The target was a methyltransferase type 11 domain-containing protein from Microthrix.

Target sequence: MIRDLPVVIGCPAHGPPDGLSADHPLRTIARDAAFDPDAWTDERRRQLIALFDTLAEDWSSRDVPGREAPILDALDRGLAAAPSTERRVAIDVGAADGINDRHLTPTFPDLITLDLSLEMLRRATDHVTNRVQADGSGLPVADRSVDVILLINAFLFPIEIERVLAPNGVLIWVNSRGAATPIGLPSNDVDQALPGEWAGVASSAGWGTWSVHWRS

Starting minibinder sequence: MSLKEILEEAERKALPREEFEEEFEKYDGFSQLWVTKDMVIMFHGKGIFVAKDAEELEFLIELMEKKAPPDDPNVKESLEYLREILEKKRRR

The predicted pose of the binder on its target:
């Protein structure tokens, strides 16, 4: 199902900046979102909003040169492996303050920046022109209306992803710190969580990992 | 479907003020906001409201002040954001 591509963007000599630990409770929550839909409760949602609201003020400190490598590689090599089609509507789900969107808009000029935390979204710069506060488990878009979903260090809600993606749409999955990413999953777990049959490609770039998935 | 087409669909489905207020009162749930350069869209229950000018945005703010739970931190954050947007529109 997932084809591994050779690494072409190597790991930097220095380590990534400090972030949440790989043992952080968010790792369990991220796995539950993907594999146990009953675990995503109103109470959990409220707790996560509160957590991310407290992180919003200093969120940009995580953005250092080189962190974008898996995003850029996925856009370059991952999309090239997917079915060739026009891709008009993209959503960055779990975008926080939209800091990564500067790397996305050259490819997706009509990008929707979506996050659960309104405090994150209101801190986004003016180049972020479509800000949506929504729960990723219930996106405010019609069935089959979205060409690209980006999940960069974000929760996977597989049933909702399958609902909203257009027939030739793709999911772009990025873990900026690879296995150390708290809100993250291995690419094979993403493939396993998605309903139905999916194909894809995966690789590592810089400190991170990425995969691109499409229906087969 | 294009982004333009998605936003046009929301405008077509949008409710007048009185109908949106009725929908707002029916559901004790989470409101979703979509903010663009030109408008604010609020989703609540099955209702959609589109605010394109200051008067329509003032309606949303007043509705939340009167009907939304005042102790909910999300309501407080929404009101703060909507007031910022209103201030920017008044300067135009």
């Amino acid at each position: 199902m997932i084809r591994d591509l050779p690494v072409v963007i190597g790991c930097p000599a220095h380590g990534p900046p400090d972030g949440l630990s790989a043992d952080h409770p968010l790792r369990t929550i991220a796995r539950d979102a993907a594999f146990d839909p009953d675990a995503w409760t109103d109470e959990r949602r409220r707790q996560l909003i509160a957590l991310f609201d407290t992180l919003a003020e200093d969120w940009s400190s995580r953005d250092v040169p080189g962190r974008e490598a898996p995003i850029l590689d996925a856009l370059d090599r991952g999309l090239a492996a997917a079915p060739s089609t026009e891709r008009r509507v993209a959503i960055d789900v779990g975008a926080a303050d939209g800091i990564n969107d500067r790397h996305l808009t050259p490819t997706f000029p009509d990008l929707i920046t979506l996050d659960l935390s309104l405090e994150m979204l209101r801190r986004a710069t003016d180049h972020v022109t479509n800000r949506v506060q929504a729960d990723g488990s219930g996106l405010p878009v019609a069935d089959r209306s979205v060409d690209v979903i980006l999940l960069i260090n974000a929760f996977l809600f597989p049933i909702e992803i399958e609902r909203v993606l257009a027939p030739n749409g793709v999911l772009i999955w990025v873990n900026s710190r690879g296995a150390a990413t708290p809100i993250g999953l291995p690419s094979n777990d993403v493939d396993q969580a998605l309903p139905g049959e999916w194909a894809g490609v995966a690789s590592s770039a810089g400190w991170g990992t990425w995969s691109v998935h499409w229906r087969s | 479907m294009s982004l333009k087409e998605i936003l046009e669909e929301a405008e077509r489905k949008a409710l007048p003020r009185e109908e949106f207020e009725e929908e707002f009162e029916k559901y004790d749930g989470f409101s979703q906001l979509w903010v663009t350069k030109d408008m604010v869209i609020m989703f609540h229950g099955k209702g959609i409201f589109v605010a394109k000018d200051a008067e329509e945005l003032e309606f949303l703010i007043e509705l939340m002040e009167k009907k939304a739970p005042p102790d909910d931190p999300n309501v407080k954050e929404s009101l703060e954001y909507l007031r910022e947007i209103l201030e920017k529109k008044r300067r135009r």

All structures and binding outcomes described here were computed rather than measured.

### Mutant 1: Y81F

Y81F removed the hydroxyl from a tyrosine in binder helix 4 that lay against target L118 and R122. Relative to the starting design, the mutant was predicted to be an equivalent binder, so the starting design remained the incumbent, the best design so far and the parent of the next mutant. F81 kept both contacts and also touched target R131, suggesting that the ring sufficed without its hydroxyl.

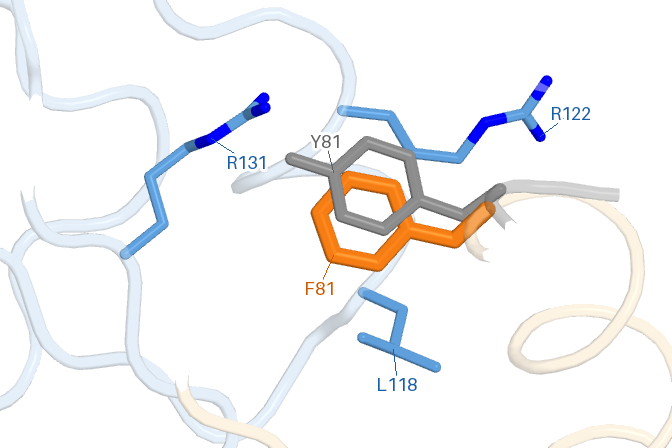
Y81F beside target L118, R122 and R131, with the old side chain in gray, the new one in orange and target residues in blue. In every panel, a dashed line is a polar contact in that particular model; some don't hold up in repeat predictions, and the text doesn't count them.

### Mutant 2: Q32L

Q32L replaced a glutamine in binder strand 1 that touched target A134 and hydrogen-bonded to the backbone of target G138. The mutation had no appreciable effect on modelled binding and was not retained. Leucine still met A134, but the hydrogen bond disappeared, as did the contact between binder F30 and target Q133. Either these interactions contributed little, or nonpolar packing offset their loss.

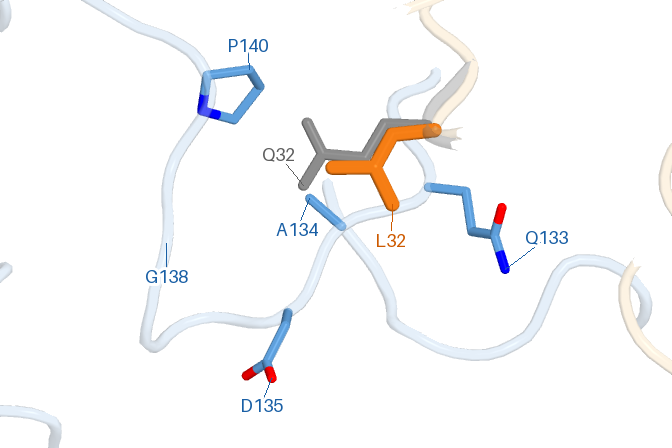
Q32L with target Q133, A134 and G138.

### Mutant 3: W34V

W34V exchanged a strand 1 tryptophan that rested on target I112 and V132 and hydrogen-bonded to N130. The predicted interaction became much weaker than the incumbent's, and the mutant was discarded. It could not be placed reliably on the target. Valine is hydrophobic, but it probably could not replace the broad surface and hydrogen-bond donor of the indole.

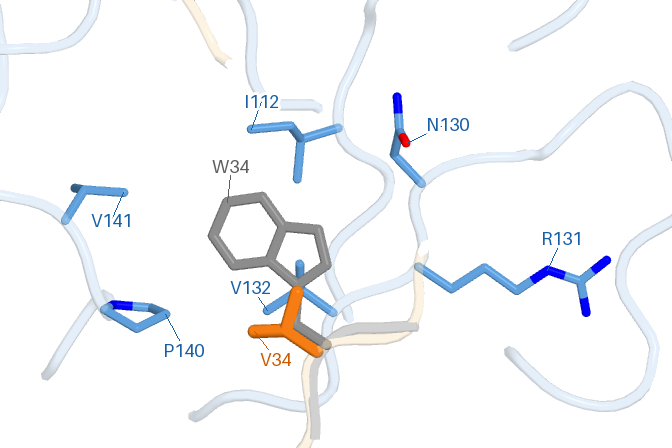
W34V with target I112, N130 and V132.

### Mutant 4: Y81L

Y81L put a branched aliphatic side chain in place of the helix 4 ring that contacted target L118 and R122. Computed binding strength was far below that of the incumbent, which was kept. L81 found no consistent partner, while binder W34 lost its hydrogen bond to target N130 and binder K37 left target T129. Leucine may have lacked the reach and flat face needed here.

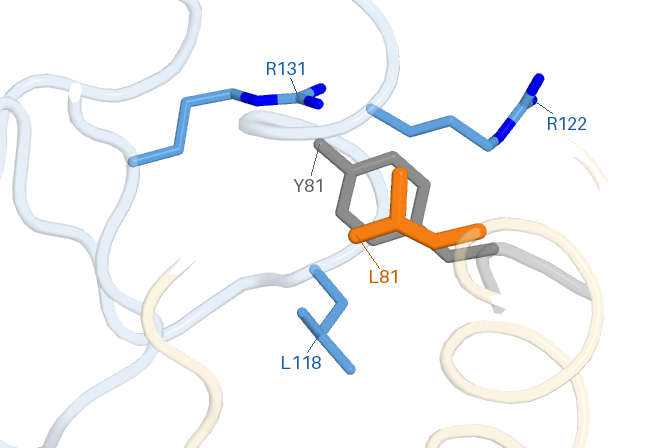
Y81L with target L118, R122 and R131.

### Mutant 5: L33N

L33N introduced an amide at a strand 1 position whose backbone hydrogen-bonded to that of target Q133. With this mutation, affinity was expected to fall, and leucine stayed. The backbone bond survived, and binder M1 and I6 gained contact with target S145, so the contacts did not explain the decline. Asparagine's low preference for β-strands is one possible cause.

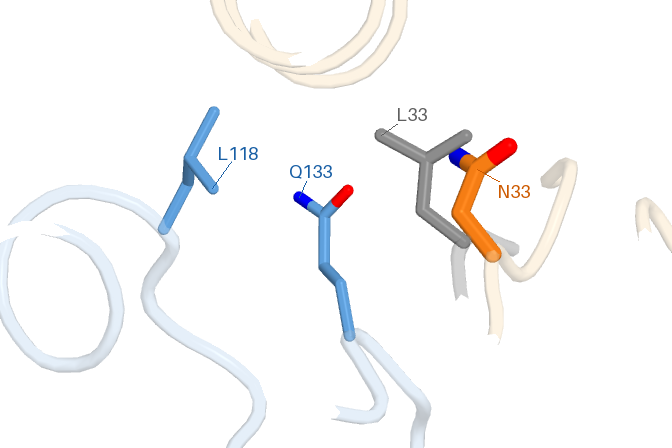
L33N with target L118 and Q133.

### Mutant 6: V35I

V35I lengthened a strand 1 residue joined to target R131 by main-chain hydrogen bonding. The predicted effect was stronger binding, and this mutant became the incumbent. I35 preserved the pairing, while binder F30 gained contact with target I49 and binder K37 lost target T129. Isoleucine retains the β-branching that suits a strand, and its extra bulk may have adjusted how the binder sat.

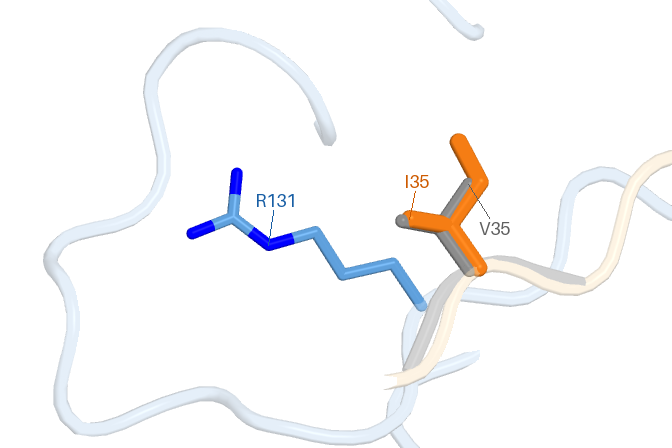
V35I with target R131.

### Mutant 7: W34R

On the V35I background, W34R placed a positive charge where the strand 1 indole contacted target I112, V132 and V141 and hydrogen-bonded to N130. The mutant was predicted to be a far poorer binder than the incumbent and was set aside. No dependable bound arrangement emerged. Although large and able to donate hydrogen bonds, arginine was presumably ill suited to this mostly nonpolar patch.

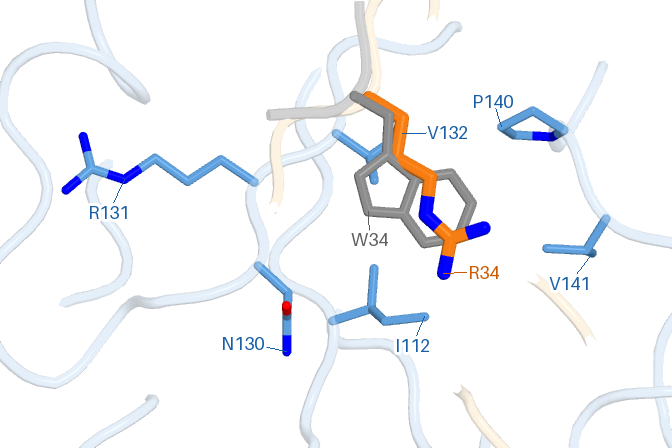
W34R with target I112, N130, V132 and V141.

### Mutant 8: N74H

N74H replaced a helix 4 asparagine that hydrogen-bonded to target Q133. When introduced into the incumbent, it left computed binding essentially unchanged and was not carried forward. Histidine leaned against Q133 without the hydrogen bond, and binder F30 picked up contact with target R45. Packing may have compensated for the lost polar interaction.

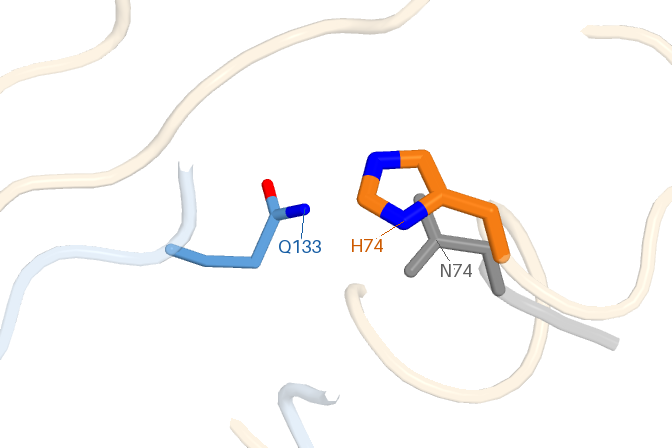
N74H with target Q133.

### Mutant 9: L3I

L3I moved the branch point of a helix 1 side chain lying against target D110, I112 and N130. The modelled interaction was neither stronger nor weaker, and the incumbent stood. I3 kept those partners, added target V89 and L111, and made a backbone hydrogen bond to D110. Binder F30 and Q32 also reached target L116 and P140, respectively. Either aliphatic isomer appeared adequate, and the added contacts brought no evident benefit.

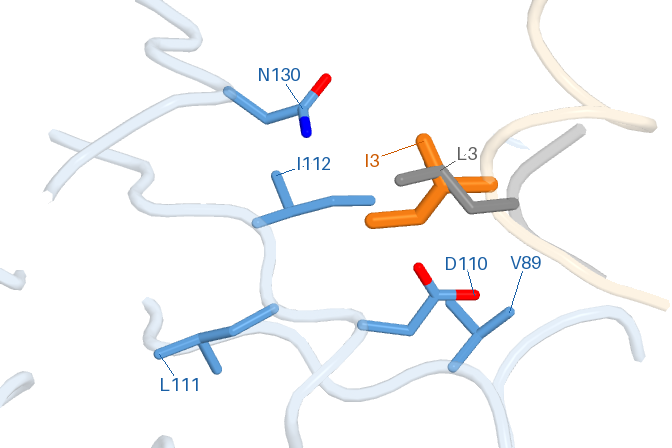
L3I with target V89, D110, L111, I112 and N130.

### Mutant 10: W34N

W34N substituted a small amide for the strand 1 tryptophan that covered target I112, V132 and V141 and hydrogen-bonded to N130. Predicted binding strength was much lower than for the incumbent, so tryptophan was kept. The binder's position on the target was again uncertain. Together with valine and arginine, asparagine suggested that neither hydrophobicity, length nor hydrogen bonding alone could stand in for the indole.

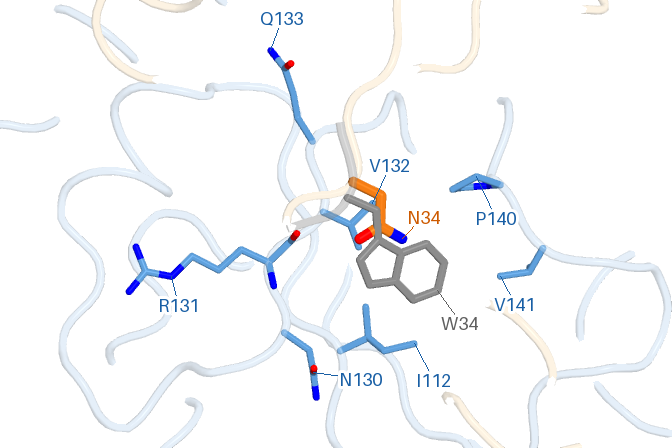
W34N with target I112, N130, V132 and V141.

### Mutant 11: E77S

E77S replaced a helix 4 glutamate that sat near target D53 and E119. With serine there, affinity was predicted to rise, and V35I+E77S became the incumbent. S77 settled against E119, and binder F30 gained contact with target R45. The likeliest explanation was relief of electrostatic repulsion, since a small neutral residue can approach carboxylates that would repel glutamate.

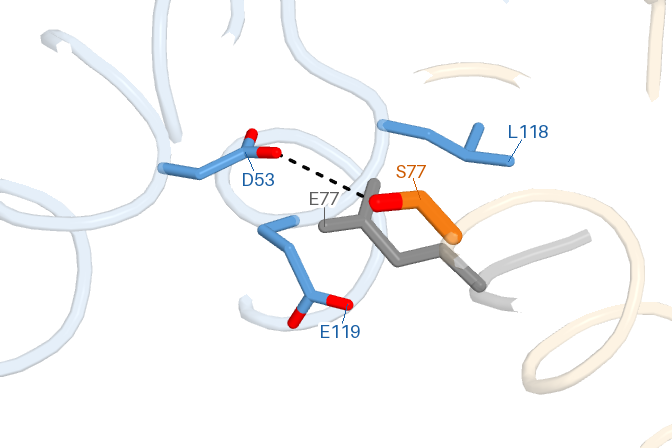
E77S with target D53, L118 and E119.

### Mutant 12: T36V

T36V swapped a hydroxyl for a methyl group in the loop after strand 1, where threonine only grazed target T129 and N130. The computed effect was weaker binding, and the mutation was dropped. V36 pressed against N130, and binder L33 reached target L118. Binder W34 gained target P140 but lost both its I112 contact and its N130 hydrogen bond, suggesting that valine had shifted the tryptophan from its preferred seat.

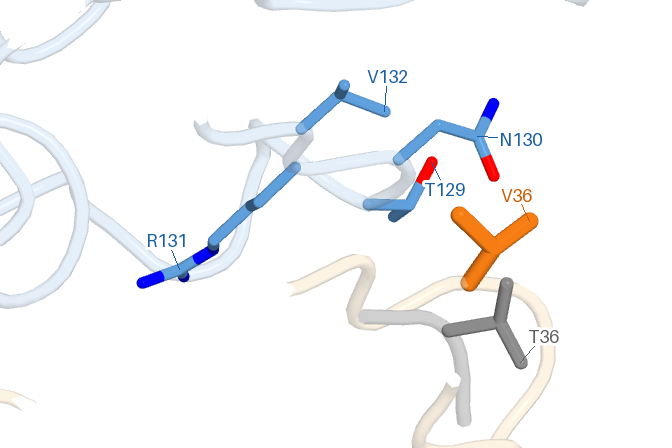
T36V with target T129, N130, R131 and V132.

### Mutant 13: Y81M

Y81M replaced the helix 4 tyrosine, which in this incumbent touched target L118 and R122 and hydrogen-bonded to R131. The mutant was modelled as a poorer binder and was not kept. Methionine contacted target L118, L121 and R122 but lacked the hydrogen bond. Since phenylalanine had earlier been tolerated without a hydroxyl, loss of the rigid aromatic ring was the more probable cause.

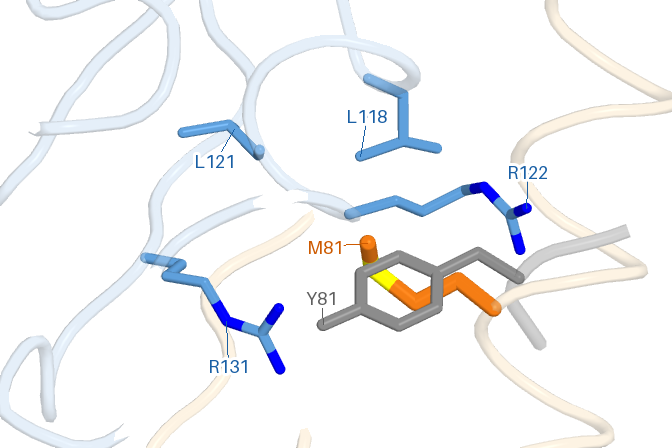
Y81M with target L118, L121, R122 and R131.

### Mutant 14: L3H

L3H introduced an imidazole into helix 1, where leucine contacted target D110 and I112. It severely impaired predicted binding, leaving the incumbent in place. H3 touched the same residues, although binder W34 lost target V141. These modest contact changes hardly accounted for so large an effect, which may have reflected the cost of burying a polar ring against I112.

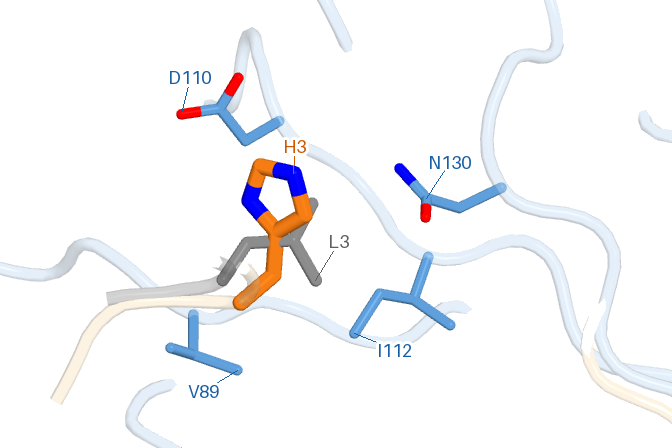
L3H with target V89, D110, I112 and N130.

### Mutant 15: S78Q

S78Q extended a helix 4 serine that made only marginal contact with target L118. The predicted interaction grew stronger, making V35I+E77S+S78Q the incumbent. Q78 lay against L118 and hydrogen-bonded to target Q133. Binder F30 also gained target L116 and D135, and binder Q32 hydrogen-bonded to the D135 backbone. Glutamine seemed to span a gap, offering its methylenes to a nonpolar neighbour and its amide to a polar one.

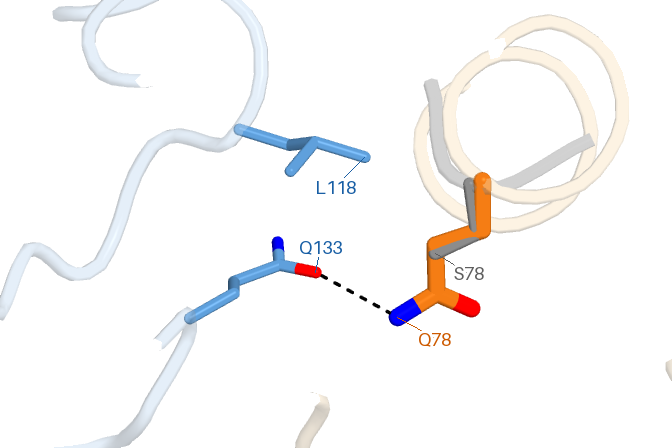
S78Q with target L118 and Q133.

### Mutant 16: Q78I

Q78I exchanged that glutamine, with its packing against target L118 and hydrogen bond to Q133, for a β-branched residue. Computed binding strength was lower than for the incumbent, and glutamine was retained. I78 kept only the L118 contact, and binder Q32 lost its bond to the backbone of target D135. Hydrophobic contact alone was apparently no substitute for the amide.

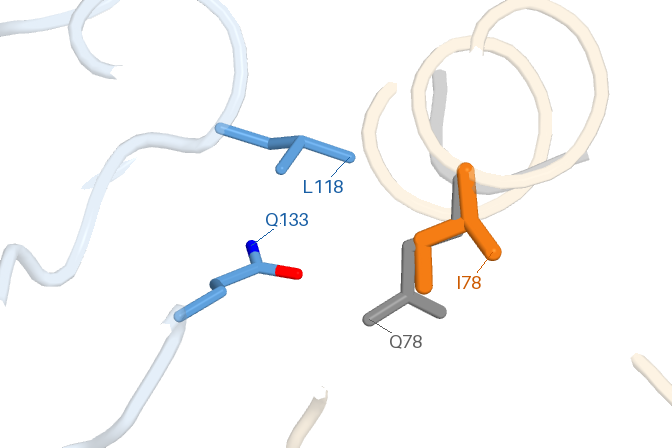
Q78I with target L118 and Q133.

### Mutant 17: P16S

P16S altered a binder loop proline that had no persistent contact with the target. Affinity was expected to hold steady, and the mutation was not adopted. Serine likewise found no lasting partner, although a salt bridge appeared between binder E5 and target R88. The position probably lay too far from the interface to matter much.

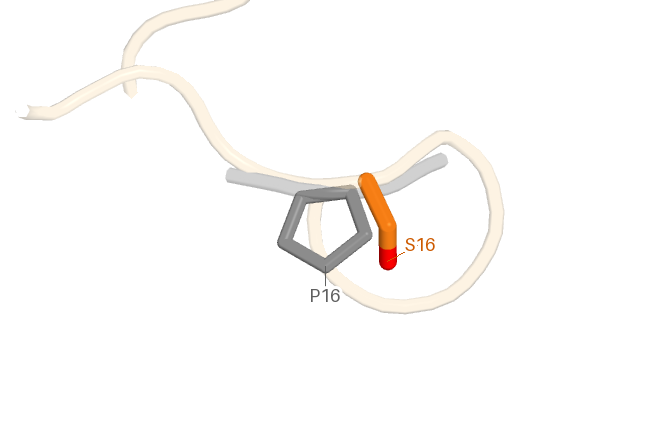
P16S, with no target residue near enough to be drawn.

### Mutant 18: Q78F

Q78F placed an aromatic ring in helix 4 where glutamine touched target L118 and hydrogen-bonded to Q133. The predicted effect was weaker binding, so the incumbent remained. F78 contacted both residues but could not form the hydrogen bond. The bonds from binder N74 to target Q133 and from binder Q32 to the target D135 backbone also vanished. As with isoleucine, filling the space seemed insufficient to sustain this polar network.

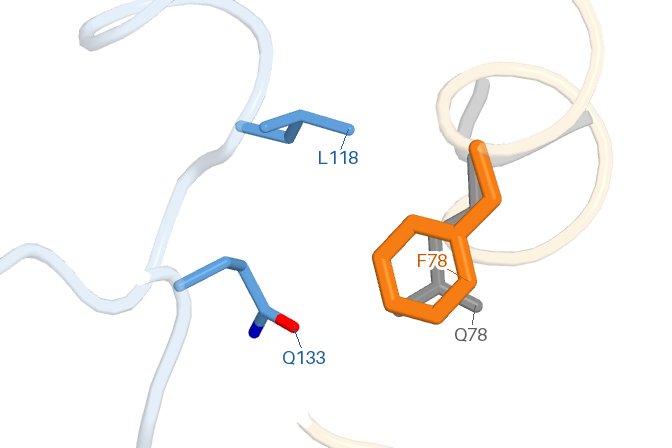
Q78F with target L118 and Q133.

### The resulting design and the target's preferences

The best design overall was V35I+E77S+S78Q. It was predicted to bind far better than the starting design, with a confidently modelled interface.

Final sequence: MSLKEILEEAERKALPREEFEEEFEKYDGFSQLWITKDMVIMFHGKGIFVAKDAEELEFLIELMEKKAPPDDPNVKSQLEYLREILEKKRRR

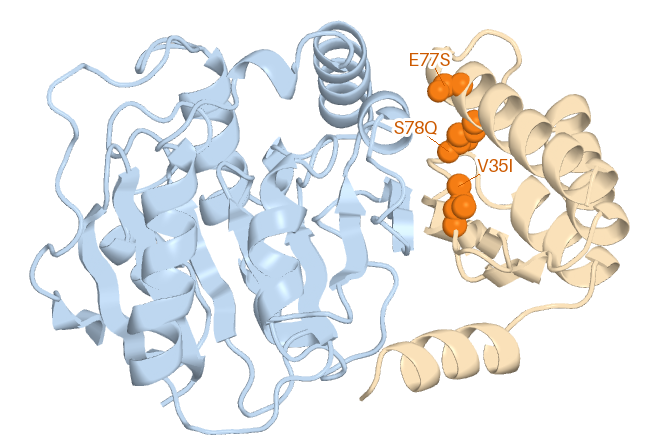
The final complex, with the target in pale blue, the binder in pale orange and the side chains changed by V35I+E77S+S78Q as orange spheres.

The predictions favored a binder strand paired through the backbones of L33 and I35 with target Q133 and R131. Leucine was preferred to asparagine at position 33, and isoleucine to valine at 35. Between them, W34 covered target I112, V132 and V141 and hydrogen-bonded to N130, and it tolerated none of the replacements tried. Binder position 3, also against I112, called for an aliphatic residue such as leucine or isoleucine. Binder F30 spread across a surface including target R45, I49 and L116, and binder F43 met target P140, but neither was varied.

On binder helix 4, the predictions favored a small neutral residue at 77, where serine ultimately hydrogen-bonded to target E119, glutamine at 78 to bridge target L118 and Q133, and an aromatic ring at 81 against target L118 and R122. Binder E80 and E84 formed salt bridges with R122, though their contribution was untested. Binder positions 16, 32 and 74 each accepted the substitution tried. The choices to avoid, as predicted, were replacing W34, histidine at 3, asparagine at 33, valine at 36, a negative charge at 77, a purely nonpolar side chain at 78 and a nonaromatic one at 81.